# Substitutions in a nanobody directed at a bacterial plasmid-related protein

The surface covered by this nanobody (VHH) is formed by helices of a bacterial plasmid-related protein. Aliphatic side chains occupy its middle, with acidic, polar and basic residues around them. No experiments were used: every structure and binding effect described here is a computational prediction.

Target sequence: MAQAKPNYSKPIFEQSFTINSLQAQRVVDRVFRRTVSALYGIDVILRIIGDENEIDEVEDIISQLIEDCAKAVDNEQARLDKLMESNGIDEVPDYTDPITFNAKISSPQVGQFVGLVRKLDALMISMDTLWLSSVLSNKQRVDGNYAWQQRIIKLARRIIDIEIRARKSAQAKGKEAEVEQAVPSTDDDITEEETDNPTN

Starting nanobody: DVQLVESGGGVVQPGGSLRLSCVASGYLSDFLLIGWYRQAPGKEREKVAHILILGGTYYADSAKGRFTISRDESKNTVYLQMNSLRPEDTAAYYCRAFSLNDFPAYWGQGTLVTVSS

Modelled complex:
Amino acid sequence: MAQAKPNYSKPIFEQSFTINSLQAQRVVDRVFRRTVSALYGIDVILRIIGDENEIDEVEDIISQLIEDCAKAVDNEQARLDKLMESNGIDEVPDYTDPITFNAKISSPQVGQFVGLVRKLDALMISMDTLWLSSVLSNKQRVDGNYAWQQRIIKLARRIIDIEIRARKSAQAKGKEAEVEQAVPSTDDDITEEETDNPTN
Amino acid sequence: DVQLVESGGGVVQPGGSLRLSCVASGYLSDFLLIGWYRQAPGKEREKVAHILILGGTYYADSAKGRFTISRDESKNTVYLQMNSLRPEDTAAYYCRAFSLNDFPAYWGQGTLVTVSS
């Protein structure tokens, strides 16, 4: 018989940061909360239905998924940094409607995803800068902004799908009530096919 | 039900090459990870390489530069190309997968690789 786990004091880091670009703001508005909930839900559900080795391995896999995306963003950022340098560009634009966003970092994977959103914002700022400096055409900027926004949204959708499938696994094992008590399900999933088309 | 079938093991001389295959039942897009593990006699099973659902790869230090993991979606197959083989690569090699449709992990039955003169 499983024993009820005691409640423990849990470390949480609260971080507040500014998001300037439209694309990073869309990620925050549309998928961030659900993705963070999914990362927490995956951890809780796997501890209910899995063993410690499987839990650690799935957490490592999720961490690598986020890090691979972050590395892809970093590589593109490095490319744009060189392009800005070669064109003598050393200033970035101001933004008219930045947001301040509070994130509660409750796990390393949440911290990774927060960092990824910040990297996306920096990348979008660099693309906007290159466009305002006439190095990129408007089509190049818009296509690039959309492609990178969608890459982050695709990652977020995958993480959410993992949590949904973990819940289905828990249901199949007769653990649905325990999971629902610990991590109540939500209906705020977002379909990303309805994002603005950047070619307008 | 997930089935993983390995092939391609055998006996090779030091410096030789082998390509291991892991054929998965179903679609490769149903797996969060497919990878290769190995176990030498008297040792614990260790990861060699894996490939993630979004294409990212990972190699153990002992495999970097010599081994390449890849996938062929049309054949539902993951490959491990092993080059510059050494006697310490002698082990049973196992395909392992994490299915998105059913947790937990799945293992193949293994294929033996022997590197000796």
């Amino acid at each position: 018989m499983a024993q009820a786990k005691p409640n423990y004091s849990k470390p949480i880091f609260e971080q507040s940061f500014t998001i300037n670009s439209l694309q990073a703001q869309r990620v925050v508005d549309r998928v961030f909360r659900r993705t963070v909930s999914a990362l927490y839900g995956i951890d809780v559900i796997l501890r209910i239905i899995g063993d410690e080795n499987e839990i650690d391995e799935v957490e490592d896999i999720i961490s690598q998924l986020i890090e691979d995306c972050a590395k892809a963003v970093d590589n593109e950022q490095a490319r744009l940094d060189k392009l800005m340098e070669s064109n003598g560009i050393d200033e970035v634009p101001d933004y008219t409607d930045p947001i301040t966003f509070n994130a509660k970092i409750s796990s390393p994977q949440v911290g990774q995803f927060v960092g990824l959103v910040r990297k996306l914002d920096a990348l979008m700022i660099s693309m906007d800068t290159l466009w305002l400096s006439s190095v990129l055409s408007n089509k190049q900027r818009v296509d690039g902004n959309y492609a990178w926004q969608q890459r982050i949204i695709k990652l977020a959708r995958r993480i959410i799908d993992i949590e949904i499938r973990a819940r289905k696994s828990a249901q199949a094992k007769g653990k649905e009530a325990e999971v629902e008590q610990a991590v109540p399900s939500t209906d705020d999933d977002i379909t990303e096919e309805e994002t603005d088309n950047p070619t307008n | 039900d997930v089935q993983l079938v390995e092939s391609g093991g055998g006996v090779v001389q030091p410096g030789g090459s082998l390509r291991l295959s892991c054929v998965a039942s179903g679609y490769l897009s149903d797996f969060l990870l497919i990878g290769w593990y190995r176990q030498a006699p008297g040792k614990e099973r260790e990861k060699v390489a894996h490939i993630l659902i979004l294409g990212g790869t990972y190699y153990a230090d002992s495999a970097k530069g010599r081994f390449t993991i890849s996938r062929d979606e049309s054949k539902n197959t993951v490959y491990l190309q092993m080059n510059s083989l050494r006697p310490e690569d002698t082990a049973a090699y196992y395909c392992r997968a994490f299915s998105l449709n059913d947790f937990p992990a799945y293992w193949g039955q293994g294929t033996l690789v022997t590197v000796s003169s």

Residues are numbered sequentially along each chain, without an antibody numbering scheme. Target residues are labelled as such, and all others belong to the binder. Each design is made from the template, the best design up to that point, and compared with it. The starting nanobody is the first template.

## The three CDRs across the helical face

The first design is I53→P/L100→R. In the template, I53 of CDR2 rests against target R158, and L100 of CDR3 against target I162 and R165. Here is what the pair does to this binder: it sharply lowers predicted affinity. No reliable complex emerges. Proline may distort CDR2, and arginine may be repelled by target R165, but the two effects cannot be separated.

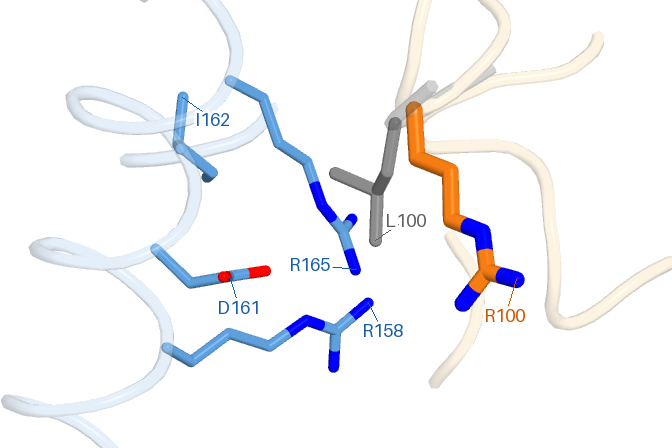
L100→R near target R158, I162 and R165, with the old side chain in gray, the new one in orange and target residues in blue. These views use one predicted model apiece and draw its polar contacts as dashes; the discussion ignores those that don't recur across predictions.

L32→K/L33→F alters neighboring CDR1 leucines, both of which touch target I61, with L32 also reaching target I162. The variant is predicted to be a much worse binder than the template, and its placement is uncertain. A charge against the two isoleucines or a bulky ring beside them could each be responsible.

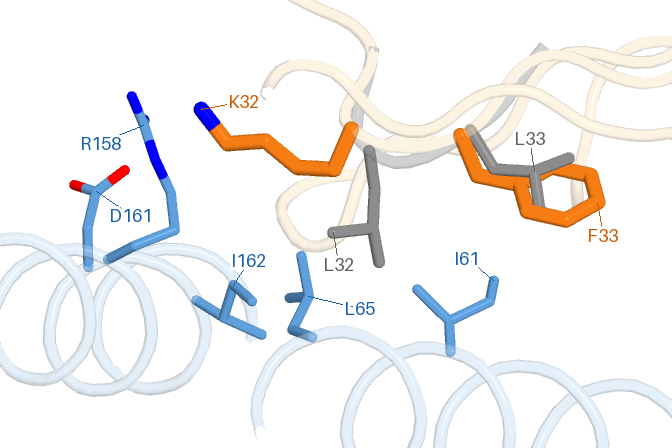
L32→K/L33→F, laid onto the template's pose, near target I61, L65 and I162.

Consider N101→K, at a CDR3 position that only grazes target R165. Relative to the template, computed affinity is lowered. K101 makes a backbone hydrogen bond to target S169, but the design also brings a positive charge near target R165, which may outweigh that bond.

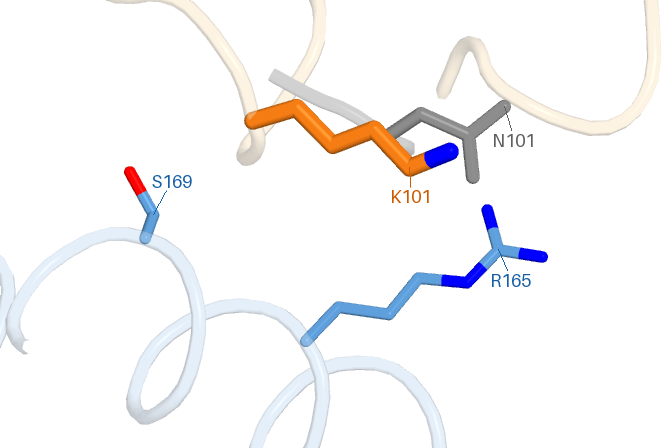
N101→K with target R165 and S169.

L32→I/G56→R changes the leucine on target I61 and I162, along with a CDR2 glycine in marginal contact with target Q64 and D68. When both are introduced, the modelled complex is far weaker and has no dependable geometry. Isoleucine remains hydrophobic but branches closer to the backbone, while arginine fills a previously empty space. Either might spoil the fit.

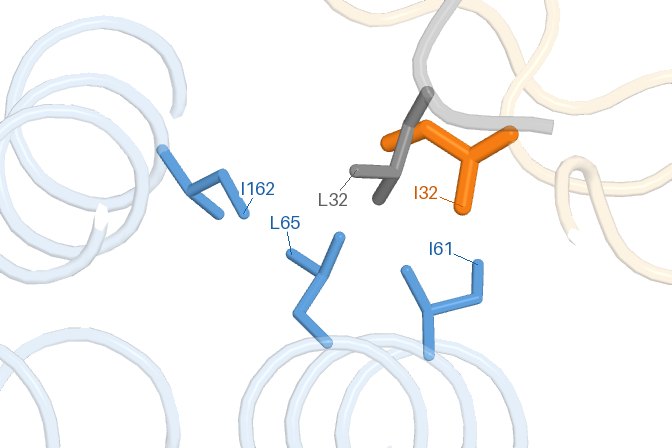
L32→I with target I61, L65 and I162.

In L33→V/F98→E, the original L33 touches target I61, and F98 of CDR3 lies across target E57, V58 and I61. The variant loses much of its predicted affinity and cannot be positioned with confidence. Trading the ring for a carboxylate near target E57 is a plausible cause, although the shorter valine may contribute.

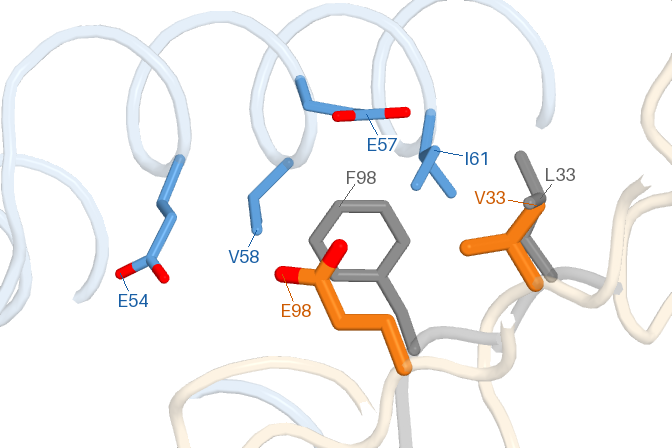
F98→E and L33→V with target E54, E57, V58 and I61.

## CDR2 and its neighboring helices

L52→F replaces a leucine seated on target Q64 and L65. Against the target, it makes for a much worse predicted binder, without a credible bound arrangement. Since both side chains are hydrophobic, the likely problem is the size and rigidity of the ring.

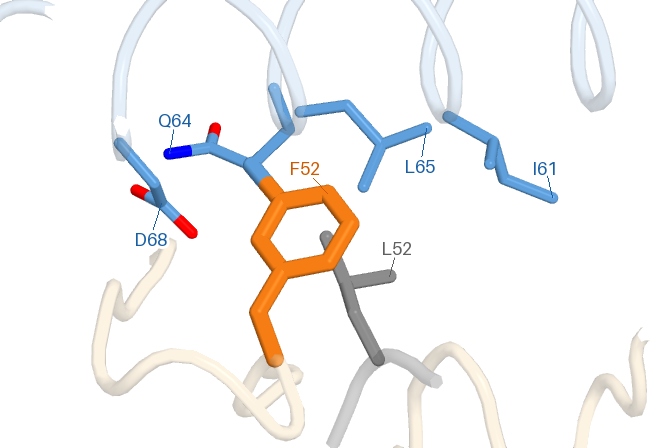
L52→F with target I61, Q64, L65 and D68.

Y58→H acts on a tyrosine that scarcely reaches target Q64. Its modelled effect is to raise affinity substantially. H58 settles against target Q64 and hydrogen-bonds to target D68, while the backbone hydrogen bond from T57 to target Q64 disappears. The smaller ring probably places a donor where the carboxylate can accept it. This design becomes the template.

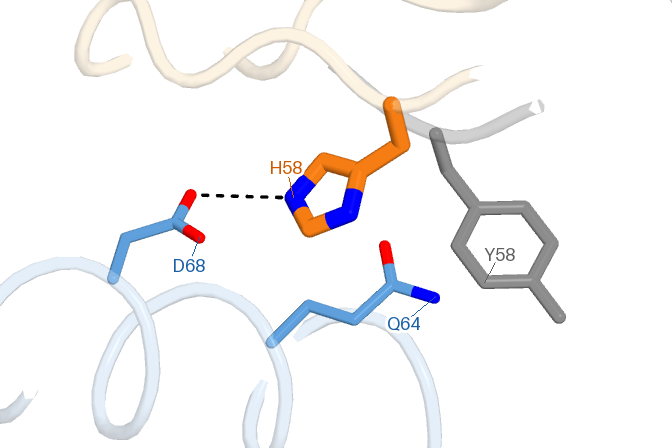
Y58→H with target Q64 and D68.

H58→R then replaces that histidine and its interactions with target Q64 and D68. The variant is predicted to be about as good a binder as the template. R58 retains the contact with target Q64 and forms salt bridges to target E67 and D68, and L52 gains contact with target I61. Both side chains appear to suit this acidic edge, with the added charge perhaps offset by the cost of ordering and desolvating arginine. The template keeps H58.

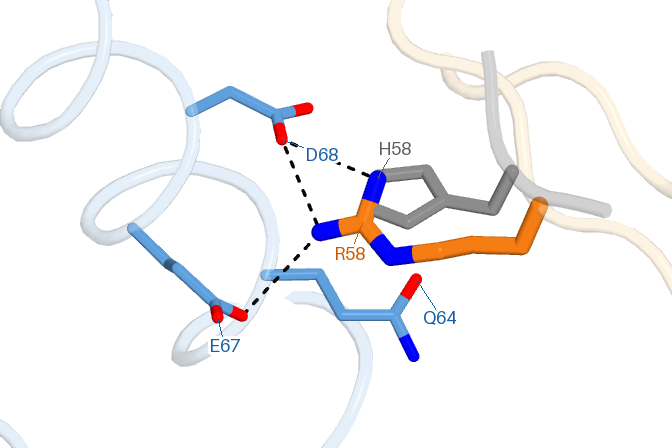
H58→R with target Q64, E67 and D68.

Next is I53→K, which replaces the isoleucine lying along target R158. Predicted affinity is greatly lowered, and the binder has no well-defined position. Isoleucine can cover the aliphatic part of an arginine, whereas lysine brings a like charge. Losing that nonpolar cover could also have mattered in the earlier proline design.

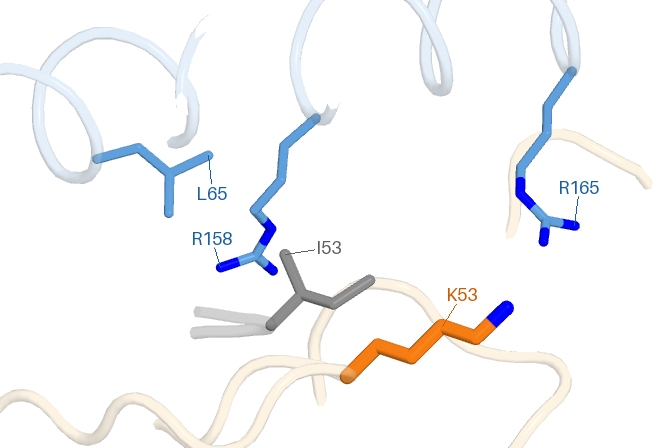
I53→K with target L65, R158 and R165.

L54→Q changes a leucine that, in the current template, nestles among target L65, K154, L155 and R158. With glutamine introduced, the computed complex is much weaker. Only the contact with target L65 remains. The site probably favors a hydrocarbon, since it is lined by leucines and the nonpolar stems of basic residues.

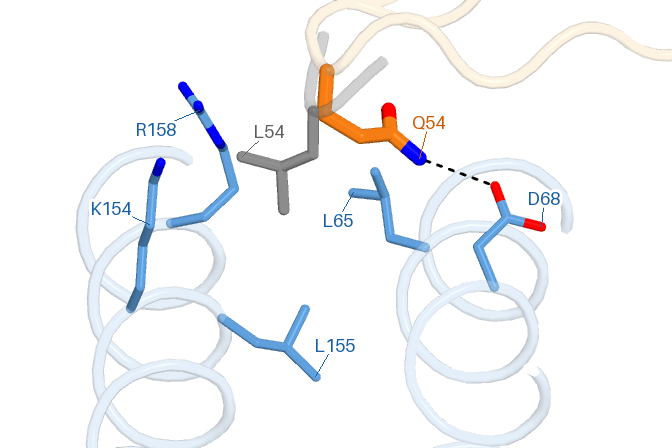
L54→Q with target L65, K154, L155 and R158.

L54→I/F98→S changes the same leucine together with the ring covering target E57, V58 and I61. This variant suffers a large loss of predicted affinity, and no trustworthy complex is obtained. Serine removes most of the nonpolar surface at position 98, and isoleucine may fit differently at position 54. The pair does not show whether isoleucine alone would be tolerated.

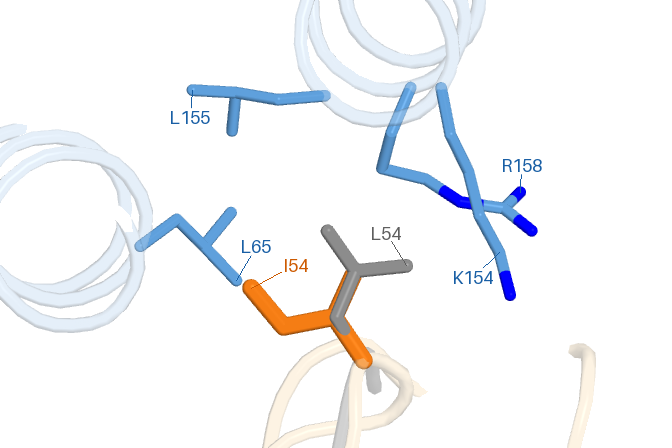
L54→I, laid onto the template's pose, near target L65, K154, L155 and R158.

## The central patch and its charged borders

L32→P isolates the CDR1 position that bridges target I61 and I162. It makes for a far worse binder in the prediction, with the docking left unresolved. Proline has less reach than leucine and constrains the backbone, so it may both uncover the isoleucines and reshape the loop.

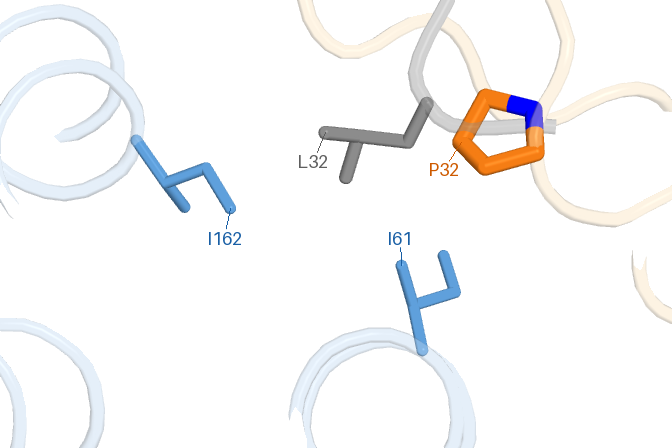
L32→P with target I61 and I162.

R96→S replaces the arginine at the base of CDR3 that forms a salt bridge with target E57. The computed effect is a steep fall in affinity. S96 makes no persistent target contact. L100 gains contact with target V58, but F103 loses target L46. The arginine therefore seems to supply an important charge pair and may also help position CDR3.

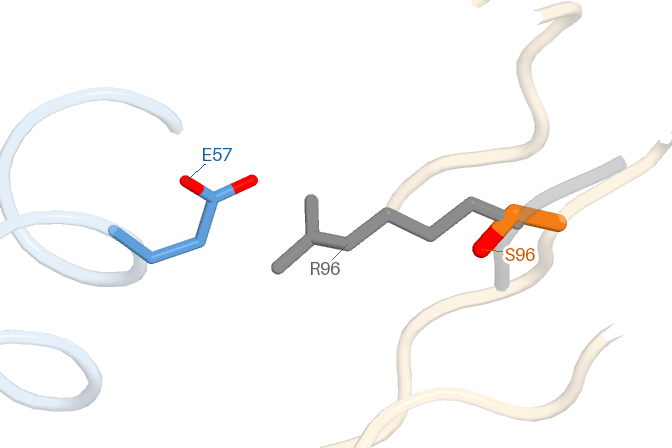
R96→S with target E57.

G56→Y adds a ring where glycine only brushes target D68. The variant is expected to be a much worse binder than the template. Y56 does lie against target D68, so the contacts alone do not explain the result. The CDR2 turn may need glycine's flexibility or small size, which would also be consistent with the earlier arginine design.

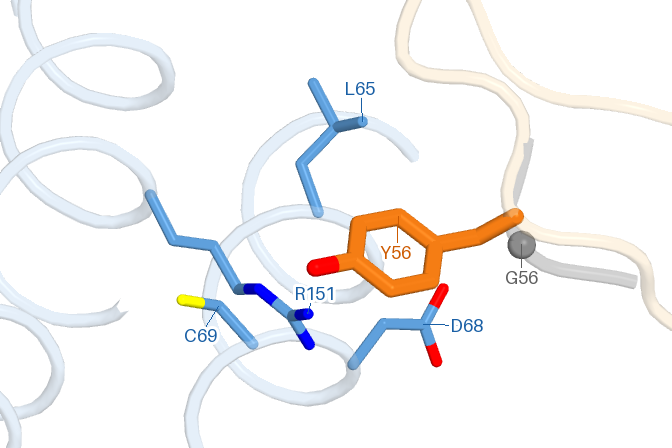
G56→Y with target L65, D68, C69 and R151.

Consider L32→Y, again at the leucine spanning target I61 and I162. Modelled affinity is strongly lowered, and the binding mode is uncertain. Tyrosine is probably too large for the space. Together with the proline result and the paired lysine and isoleucine designs, this suggests a close requirement for leucine's shape.

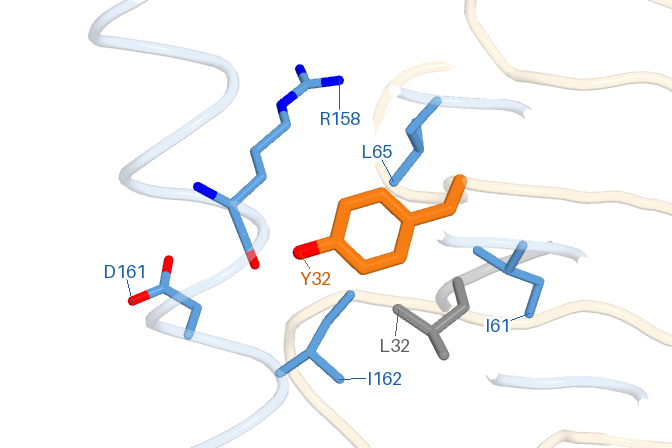
L32→Y with target I61, L65, R158 and I162.

L33→E/F103→A changes the CDR1 leucine on target I61 and a CDR3 phenylalanine on target L46 and V58. When both are introduced, the predicted complex is tighter. E33 still touches target I61, despite the like charge of nearby target E57, and A103 has no lasting target contact. The backbones of S29 and D30 now hydrogen-bond to target R165, which L32 also touches, while L100 leaves target I162.

A small shift of the binder that brings CDR1 onto target R165 may account for the gain. Neither substitution is tested alone, so neither can be credited, but both enter the template.

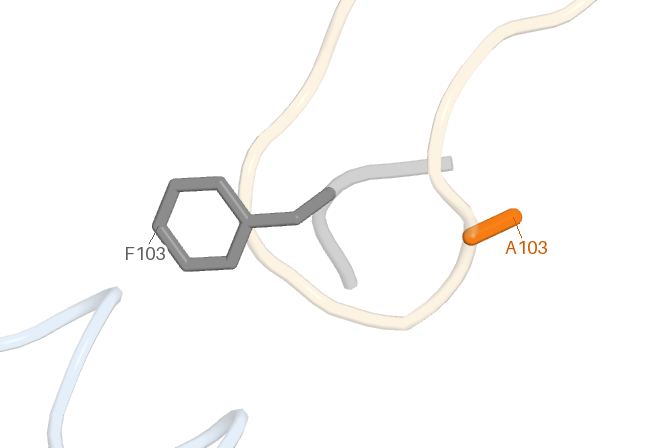
F103→A, with the previous binder laid onto the new pose and no target residue close enough to be drawn.

In D30→N/P104→K, the original aspartate bonds to target R165 through its backbone, and the CDR3 proline has no stable target contact. The variant loses predicted affinity. N30 hydrogen-bonds to target R165, and K104 just reaches target E54. I53 exchanges target R158 for target L65 and L100 regains target I162, while L32 loses target R165 and L52 loses target I61. Removing a negative charge near the arginine, or releasing the proline's constraint on CDR3, could explain the decline.

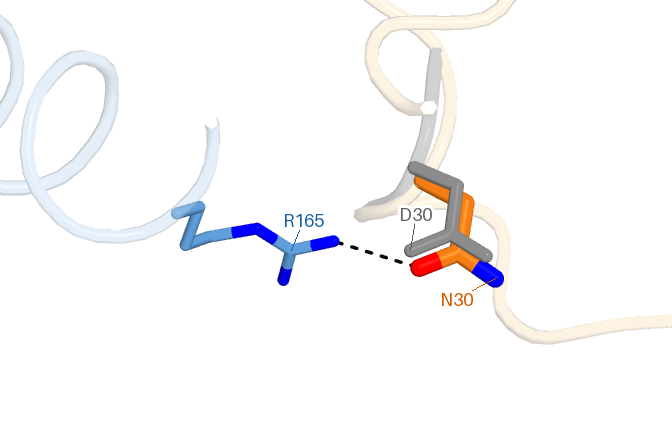
D30→N with target R165, the template laid onto the new pose.

H50→Y/L52→Y replaces a CDR2 histidine hydrogen-bonded to target Q64 and the leucine contacting target I61, Q64 and L65. Against the target, the pair makes for a much worse modelled binder. Y50 has no consistent contact, Y52 keeps target I61 and Q64 but loses target L65, and L32 separates from target R165. Crowding at position 52 would agree with the phenylalanine result, though the lost hydrogen bond may matter too.

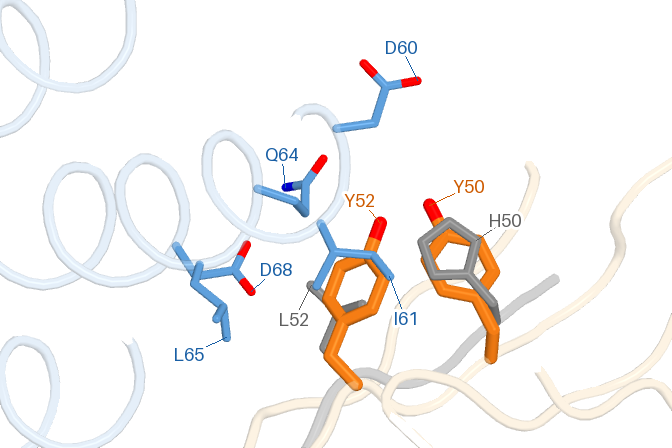
L52→Y and H50→Y with target I61, Q64, L65 and D68.

## The resulting interface

The best design overall carries L33→E/Y58→H/F103→A. It is predicted to bind far better than the starting nanobody, and its interface is modelled with confidence.

Final nanobody: DVQLVESGGGVVQPGGSLRLSCVASGYLSDFLEIGWYRQAPGKEREKVAHILILGGTHYADSAKGRFTISRDESKNTVYLQMNSLRPEDTAAYYCRAFSLNDAPAYWGQGTLVTVSS

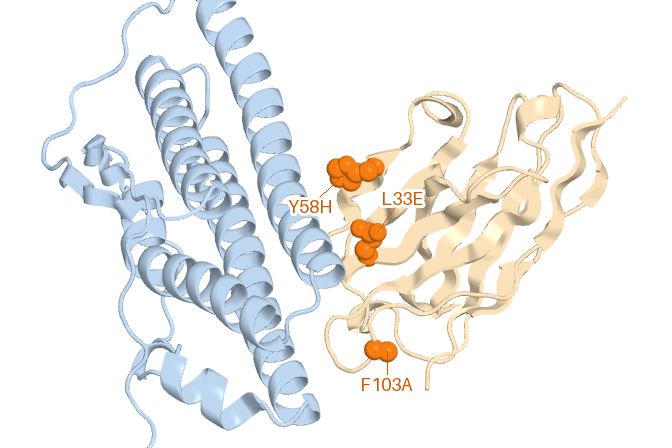
The whole final complex, with the target in pale blue, the binder in pale orange and side chains that differ from the start as orange spheres.

The predictions favor closely fitted aliphatic side chains in the middle of this surface: L32 on target I61 and I162, L52 on target I61, Q64 and L65, I53 along target R158, and L54 between target L65 and L155. F98 and L100 complete the nonpolar cover around target V58, although both are changed only in paired designs.

Around that center, the models favor complementary polar groups. R96 pairs with target E57, and histidine or arginine at position 58 engages target D68. The best design also retains the bond from H50 to target Q64 and offers CDR1 backbone groups to target R165. E33 and A103 are supported only as a combination.

The predictions argue against aromatic rings at positions 32, 52 and 56, proline at 32, a polar amide at 54, shortening R96 to serine, and lysine at 53 or 101 near the target's arginines. On this surface, an added contact does not by itself raise predicted affinity, and the favored designs preserve the central fit while matching the polar rim.